Mutations in an antibody Fv modelled against a Myb/SANT-like domain-containing protein

Target, a Myb/SANT-like domain-containing protein from the BOP clade: MAVDGGHGGGNHPLRWTSPMSGFMLRRFVELIAGGVKTEKGFKEVHLNQVAKNCSEHFGLSIIGTQVYNHLRKWRARWVKISKLWDISGSLWDDNNYVISLEEENYLGHIKDHPKDVEYLNVPLENYVQMLAIFGSGIATEGMQ

Starting antibody Fv: VH: EVQLVESGGVLVKPGGSLKLSCAASGFTSTPVVMSWVRQTPEKRLEWVATILSLVNLKYYTDDVKGRFTVSRDNARNNLFLQMSHLRSEDTGIYYCSRYKGRFRLYFWGRGTTLTVSS VL: DIQMTQSPTSLSVSVGETVTITCRISENIKGNLAWYQQKEGKSPQLLVYAASNLKDGVPSRFSGSGSGTQYSLKINSLQSEDFGNYYCQHDYSFPYTFGGGTKVEIK

Co-folded model of the target and the binder:
Amino acid sequence: MAVDGGHGGGNHPLRWTSPMSGFMLRRFVELIAGGVKTEKGFKEVHLNQVAKNCSEHFGLSIIGTQVYNHLRKWRARWVKISKLWDISGSLWDDNNYVISLEEENYLGHIKDHPKDVEYLNVPLENYVQMLAIFGSGIATEGMQ
Amino acid sequence: EVQLVESGGVLVKPGGSLKLSCAASGFTSTPVVMSWVRQTPEKRLEWVATILSLVNLKYYTDDVKGRFTVSRDNARNNLFLQMSHLRSEDTGIYYCSRYKGRFRLYFWGRGTTLTVSS
Amino acid sequence: DIQMTQSPTSLSVSVGETVTITCRISENIKGNLAWYQQKEGKSPQLLVYAASNLKDGVPSRFSGSGSGTQYSLKINSLQSEDFGNYYCQHDYSFPYTFGGGTKVEIK
Repeated sequence: MAVDGGHGGGNHPLRWTSPMSGFMLRRFVELIAGGVKTEKGFKEVHLNQVAKNCSEHFGLSIIGTQVYNHLRKWRARWVKISKLWDISGSLWDDNNYVISLEEENYLGHIKDHPKDVEYLNVPLENYVQMLAIFGSGIATEGMQ
Repeated sequence: EVQLVESGGVLVKPGGSLKLSCAASGFTSTPVVMSWVRQTPEKRLEWVATILSLVNLKYYTDDVKGRFTVSRDNARNNLFLQMSHLRSEDTGIYYCSRYKGRFRLYFWGRGTTLTVSS
Repeated sequence: DIQMTQSPTSLSVSVGETVTITCRISENIKGNLAWYQQKEGKSPQLLVYAASNLKDGVPSRFSGSGSGTQYSLKINSLQSEDFGNYYCQHDYSFPYTFGGGTKVEIK
């Protein structure tokens, strides 16, 4: 169960579960399929529409700024994936969406970059949705 | 090993219709991103269409919108380009291509030649 | 559409020379540029992606550089097998577009 963001009145920030993230990303894919162009980012009306869809589906009070912030986290994941494709010794499994490293190289990389455990040698969550939403325009520069 | 083989290119009169096929082998039935690119007689390369079949997204260059439809049969690993209202400007070699990661046009087929001439 | 202006249109060069091909873009594509080589009678093949990254197996005499609206492909010490056509292409946003090509002729 997610909690809306607020100040120090005891509320927790909104927690996006895996089902919530998948649902949100699929709604953005549907906007793109309907003709929304992505090179300038999604407009406030699109963010509010997705927030409304998420709120109705999960029985929550999700607003456009929360959707925007969560989308930015998924964009950052895509940027990380793009960098990991380029590390020495990595292989890409296009059938299972896995960036793989041989065990010794994996352990060495994770020692220096412990947060990369969620991206290496595991199927990448929401890969096709991220490709559809973020796959253009991310080569050498950060987001936002 | 991934292999892409295009077929169906022939001589067609302006206004005609034609369906191009691309047979893909060496990958599973897992949905992939595939594209059509054409090369004009002047050797210019033009992106035509891209399909992300798992999420049913299709993108087209402007001058083929409404005339061309890209589609995929994942069970048979086939990519198709259904073309109608063909024009002389559509003449060229049509390649199918498959993305790999962020590399948009990583694998290329051998091409099939379409000639649109009155 | 993003316009791609590739220069020169053709080059006649000797083996061992250094070649630079330039691609100028009508707007900032943030490094989303690829280079392709097409040898006579063959389909295009990827050389460089994301402006500066060599595809595995491409000889190190090839290098890509640039940012924003201007990118270059450099071939150091050109070999006889390097003749053919070279194309830049952006993958920043749909529609994707290609440069007009550069024909590199040996001798």

Heavy- and light-chain residues are marked H: and L:, target residues have no prefix, and numbering is sequential along each chain. Every structure and effect on binding reported here was computed, not measured.

The site was largely helical. In the starting model, CDR-H2 covered a nonpolar patch formed by V29, I32, A33, V128 and A132. CDR-H3 lay against W85 and W92 and formed salt bridges with D86 and D94, CDR-H1 reached L131 and the loop residue N95, and the light chain met G137 and E39. Each mutant was compared with the parent sequence, meaning the best design up to that point.

L:A50F placed an aromatic ring at a CDR-L2 position where alanine had made no lasting contact. Predicted affinity was about the same, and the starting design remained the parent. The ring reached M143, near the target's C-terminus, while H:T28 lost its packing against N95. The added nonpolar contact may have been too peripheral to matter.

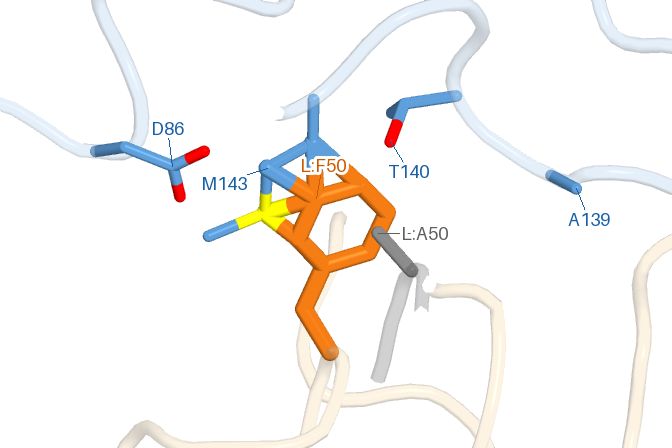
L:A50F is shown with D86, A139, T140 and M143, with the old side chain in gray, the new one in orange and target residues in blue. Throughout, dashed lines are the polar contacts of just the one model drawn; a bond that most other predictions lack is treated as absent in the text.

H:R98H replaced the arginine at the base of CDR-H3 that formed a salt bridge with D94. The mutant was a poorer predicted binder and was set aside. Histidine still hydrogen-bonded to D94, but the Fv moved, bringing L:F94 against I138 and breaking the hydrogen bond from H:R104 to the G135 backbone. A shorter, mostly neutral side chain probably could not hold the aspartate as arginine had.

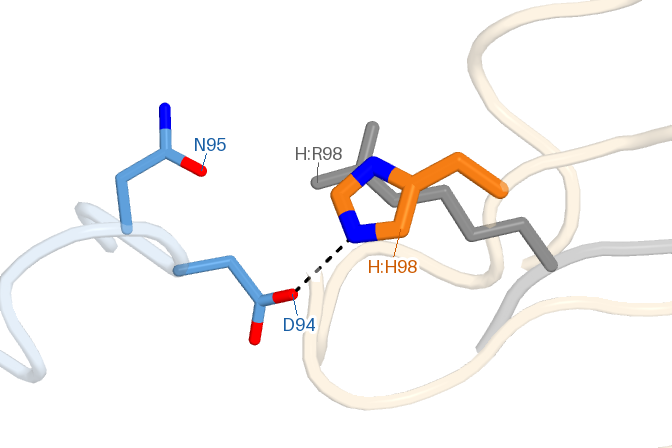
H:R98H is shown with D94 and N95.

H:T30I and H:V33L were combined in CDR-H1, where the threonine had grazed Y97 and the valine had rested on L131. The pair ranked level with the parent and was not kept. Leucine preserved the L131 contact, isoleucine found no stable partner, and the H:R102 salt bridge to D86 and the H:R104 bond to G135 were lost. The extra hydrophobic bulk apparently found no new surface to bury.

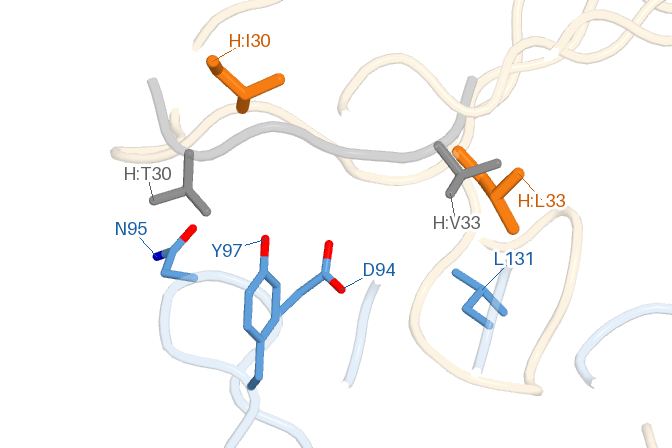
H:T30I and H:V33L are shown with D94, N95, Y97 and L131.

L:N32K changed a CDR-L1 asparagine that lay against G137. By the model, the mutant was about as likely to bind, so the parent stood. Lysine left G137 and only brushed D86, forming no salt bridge that might have rewarded its charge.

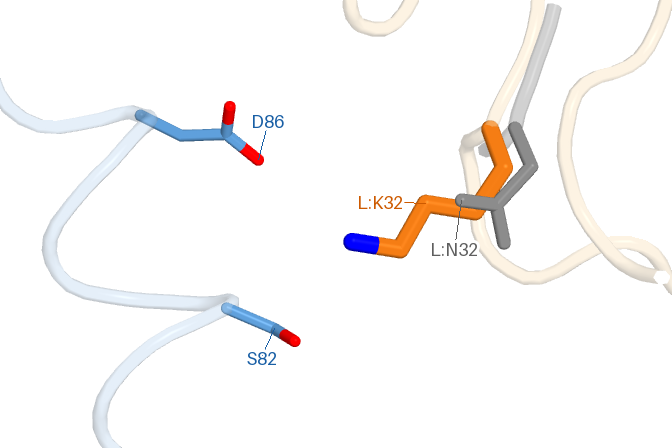
L:N32K is shown with S82 and D86, with the old binder superposed on the new pose.

H:L54Y, at a CDR-H2 leucine touching V128, was paired with L:N32V, at the asparagine next to G137. Predicted affinity hardly moved, and neither mutation was retained. Tyrosine maintained the V128 contact, whereas valine had no persistent hold on the target. This suggested that H:54 had room for a ring and that the asparagine had contributed little.

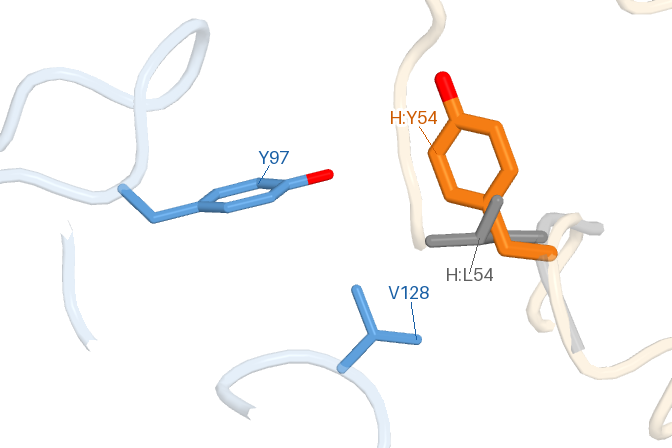
H:L54Y is shown with Y97 and V128.

H:R98Y put an aromatic residue in place of the arginine paired with D94. This mutant was expected to be a weaker binder and was dropped. The model could not place it reliably, so no new contacts could be assigned. As with histidine, removing the long, positively charged partner of D94 was a plausible cause.

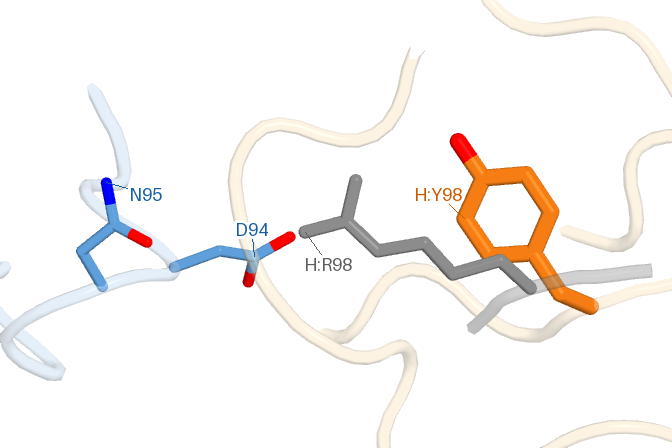
H:R98Y is shown with D94 and N95.

H:G101K added a side chain to CDR-H3 where glycine had only skimmed W85, W92, D94 and Y127. Predicted affinity was higher, and the mutant became the parent sequence. Lysine lay against both tryptophans and hydrogen-bonded to the W85 backbone. In CDR-H1, H:S29 settled against D94 as H:T28 gave up contacts with N95. The gain probably came from occupying space that glycine had left empty beside the two indole rings.

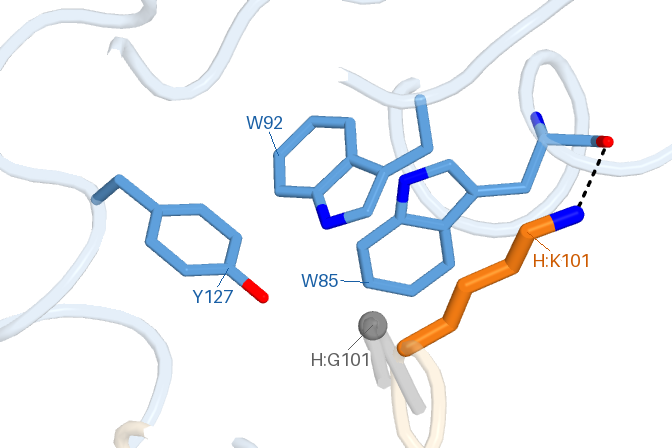
H:G101K is shown with W85, W92 and Y127.

H:Y59N replaced a tyrosine lying against I32, and L:D91P replaced a CDR-L3 aspartate in faint contact with G137. The double mutant ranked far worse and was discarded. No trustworthy binding pose emerged. Asparagine may have uncovered part of the nonpolar patch, or proline may have distorted CDR-L3, but the two effects could not be separated.

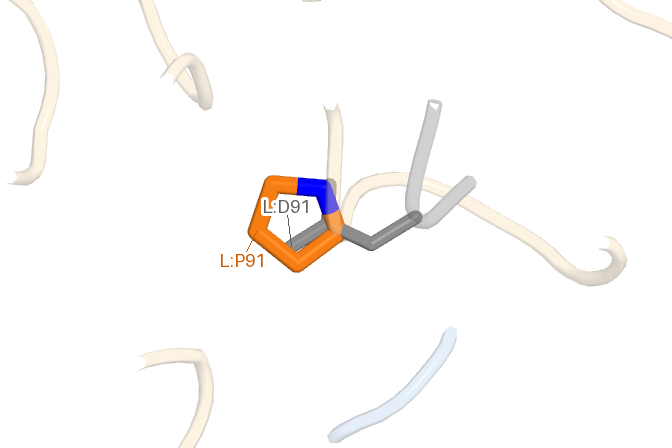
L:D91P is shown, with no target residue near enough to be drawn.

H:Y99G removed a CDR-H3 ring that had lightly touched Y127, while H:K101S shortened the lysine lying against W85 and W92. The result was an equally good predicted binder, which left the parent in place. Glycine made no regular contact. Serine still touched both tryptophans, and its backbone hydrogen-bonded to Y127, although the salt bridge between H:R98 and D94 disappeared. Lysine was therefore not essential in this setting, though the two mutations could have offset each other.

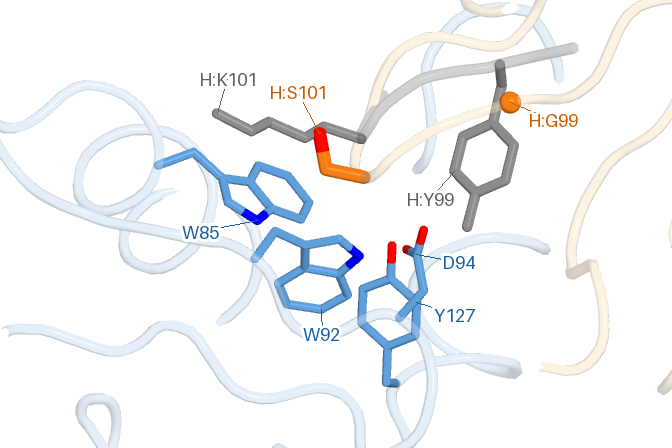
H:Y99G and H:K101S are shown with W85, W92, D94 and Y127.

H:S29R and H:L57F enlarged a serine that hydrogen-bonded to D94 and touched N95, and a leucine seated on I32 and A33. Predicted affinity was much lower, and both were rejected. The position of the Fv became uncertain. Either larger side chain could have crowded a close fit, but neither was tested alone.

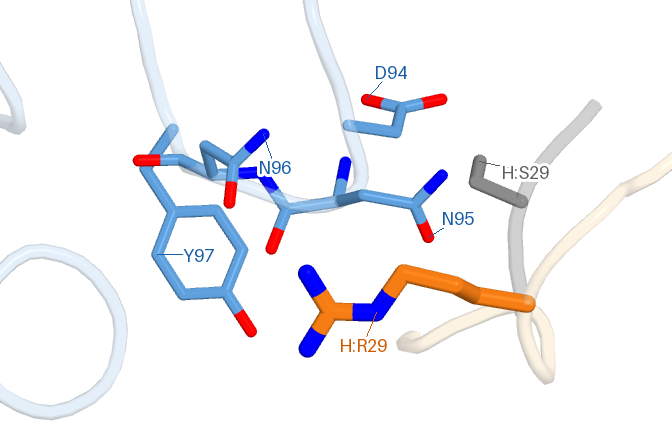
H:S29R is shown with D94, N95, N96 and Y97, with the mutant superposed on the earlier design's pose.

L:Y92F and L:F94Y moved a hydroxyl group within CDR-L3. The tyrosine had been in marginal contact with E39, S136 and G137, and the phenylalanine had lacked a consistent partner. The ranking was essentially unchanged, as was the parent. L:F92 grazed S136 and G137, and L:Y94 grazed E39 and S136, so a hydroxyl seemed to have little to do at either position.

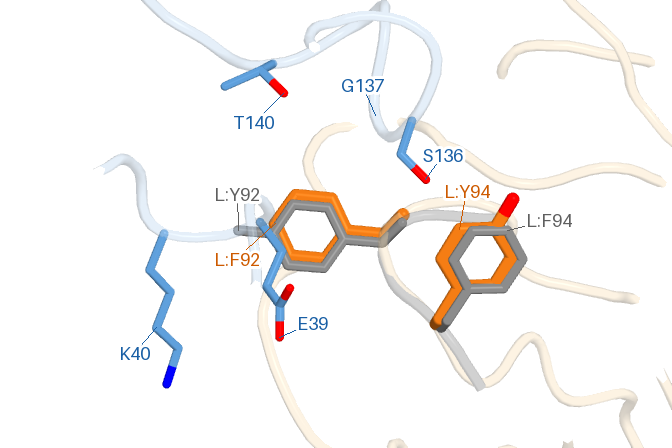
L:Y92F and L:F94Y are shown with E39, K40, S136, G137 and T140.

H:K100N replaced a CDR-H3 lysine that had no stable contact in the current parent. By the model, the mutant was less likely to bind, and it was not adopted. Asparagine hydrogen-bonded to D94, but the Fv was displaced. H:R102 gained hydrogen bonds to S90 and the W85 backbone, while H:S29 lost its packing on D94 and H:V32 left L131. The rearrangement may have cost more than the new bonds returned.

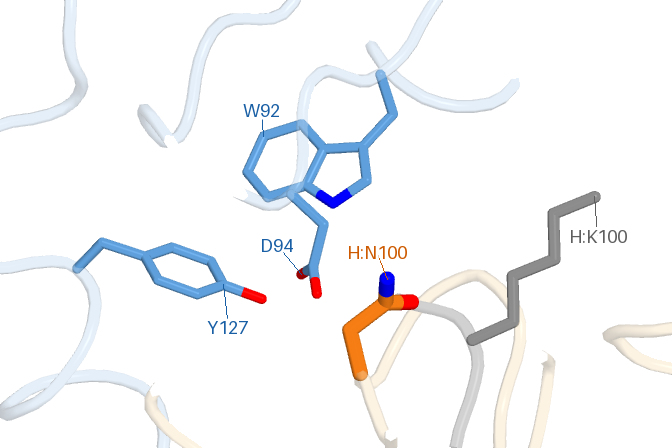
H:K100N is shown with W92, D94 and Y127.

H:Y99N substituted a small polar residue for the tyrosine that skirted Y127. The mutant was expected to be a stronger binder and became the parent sequence, carrying H:G101K with it. Asparagine itself did not engage the target. Elsewhere, H:S29 hydrogen-bonded to N95, H:L52 met L131 and H:L57 met A132, while some other CDR-H1 contacts were lost. The benefit was probably indirect, through a reseating of the heavy-chain loops, though the contacts did not show how asparagine caused this.

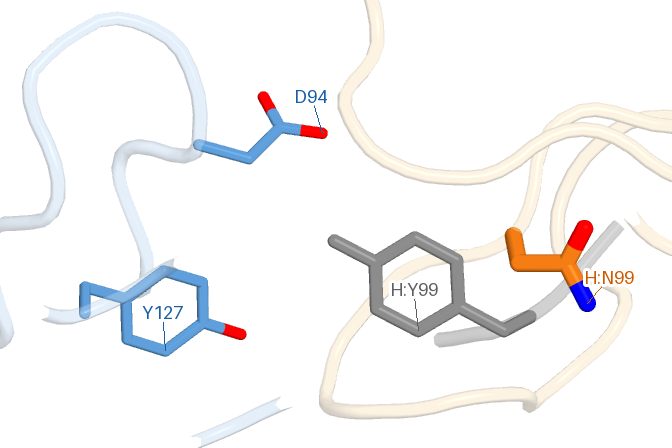
H:Y99N is shown with D94 and Y127.

H:K100N was then made in this new parent, where the lysine rested against D94. Predicted affinity was similar with either residue, and lysine stayed. Asparagine kept the D94 contact and added a hydrogen bond to W92. Because the same mutation had ranked worse next to H:Y99, its effect appeared to depend on the neighbouring residue.

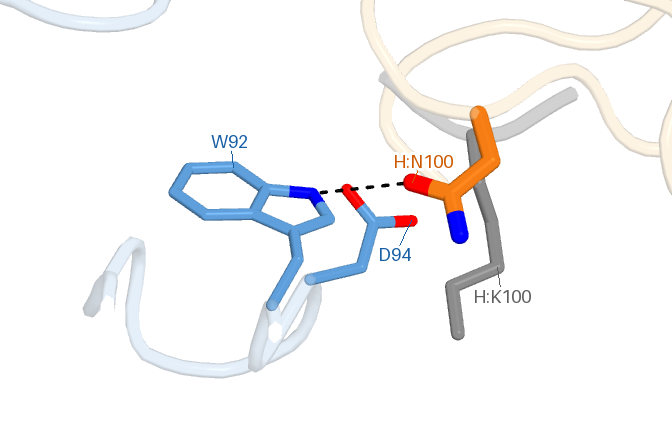
H:K100N is shown with W92 and D94.

H:K100N, again removing the lysine at D94, was combined with L:D91H, at an aspartate that now had no sustained target contact. This pair ranked worse and was not carried forward. H:N100 bonded to W92, histidine just reached S136, and L:Y96 gained a hydrogen bond to S136. Since H:K100N alone had been neutral in this parent, the histidine was the likely liability. The contacts did not explain why, although the aspartate may have helped to shape CDR-L3.

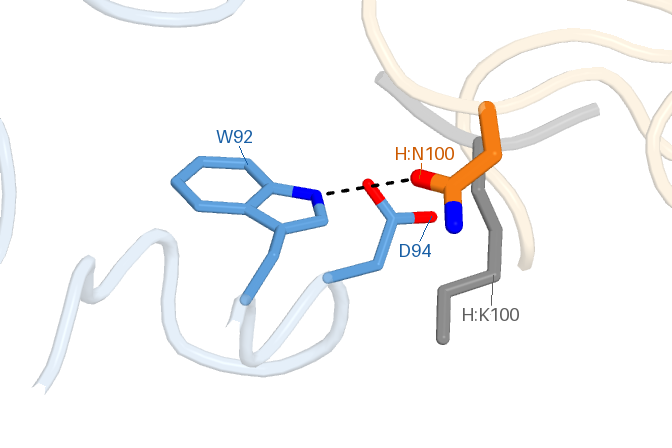
H:K100N is shown with W92 and D94.

H:K100N was also paired with L:N32Y. In the parent, the lysine touched D94 and the light-chain asparagine made no dependable contact. The mutant was a better predicted binder, and both mutations were kept. H:N100 again bonded to W92, while the tyrosine lay across G137 and E141 and hydrogen-bonded to E141. The neutral result for H:K100N alone pointed to tyrosine as the source of the gain, at least alongside H:N100. A flat ring can approach a helix closely at a glycine, and its hydroxyl can reach a carboxylate. Neither lysine nor valine had made these contacts in the earlier parent.

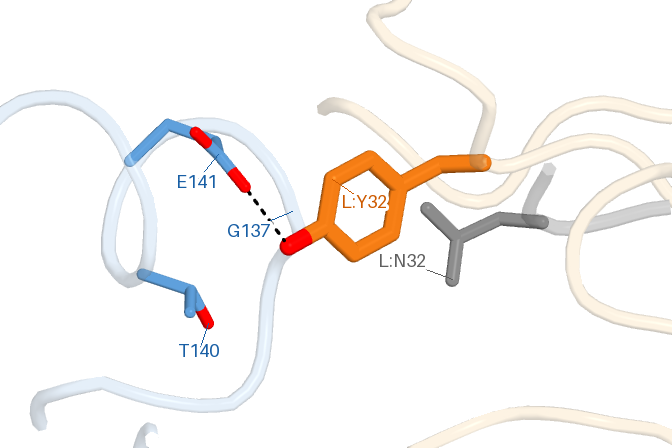
L:N32Y is shown with G137, T140 and E141.

The best design overall carried H:Y99N, H:K100N, H:G101K and L:N32Y. It ranked far better than the starting design, and its interface was modelled with confidence.

Final sequence: VH: EVQLVESGGVLVKPGGSLKLSCAASGFTSTPVVMSWVRQTPEKRLEWVATILSLVNLKYYTDDVKGRFTVSRDNARNNLFLQMSHLRSEDTGIYYCSRNNKRFRLYFWGRGTTLTVSS VL: DIQMTQSPTSLSVSVGETVTITCRISENIKGYLAWYQQKEGKSPQLLVYAASNLKDGVPSRFSGSGSGTQYSLKINSLQSEDFGNYYCQHDYSFPYTFGGGTKVEIK

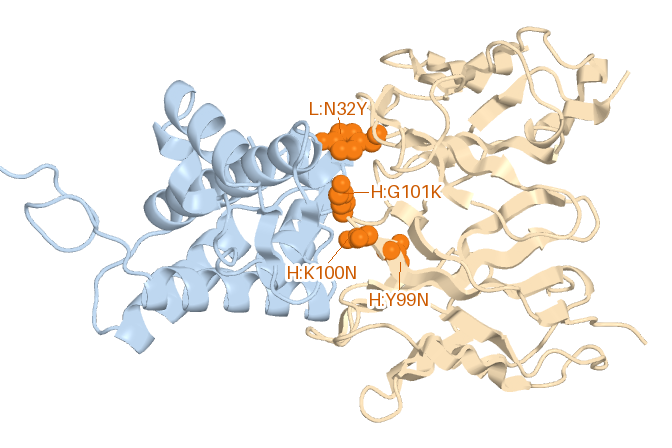
The whole final complex is shown with the target in pale blue, the binder in pale orange and the side chains that differ from the start as orange spheres.

Taken together, the predictions favored a binder that engaged several adjoining surfaces. The nonpolar patch of V29, I32, A33, V128 and A132 was covered by aliphatic residues at H:52, H:54, H:55 and H:57, with tyrosine tolerated at H:54. The D94–N95 loop was served by polar partners, namely arginine at H:98 and the small hydroxyl-bearing H:T28 and H:S29. At W85 and W92, the model preferred lysine to glycine at H:101, and serine sufficed in one combination. Asparagine was favored over tyrosine at H:99, and was acceptable at H:100 once H:N99 was present. In the final model, H:R102 lay against W78 and W85 and hydrogen-bonded to S82, T140 and the G135 backbone, while H:F103 covered L131. The helical stretch from G137 to E141 favored tyrosine at L:32 and made backbone hydrogen bonds with L:D91 and L:Y92.

The predictions argued against histidine or tyrosine at H:98 and against replacing L:D91, although the latter was tested only in combinations. The largest predicted losses came from H:Y59N with L:D91P and from H:S29R with H:L57F, so both pairs were best avoided. Added bulk or charge that made only glancing or peripheral contact brought no predicted benefit.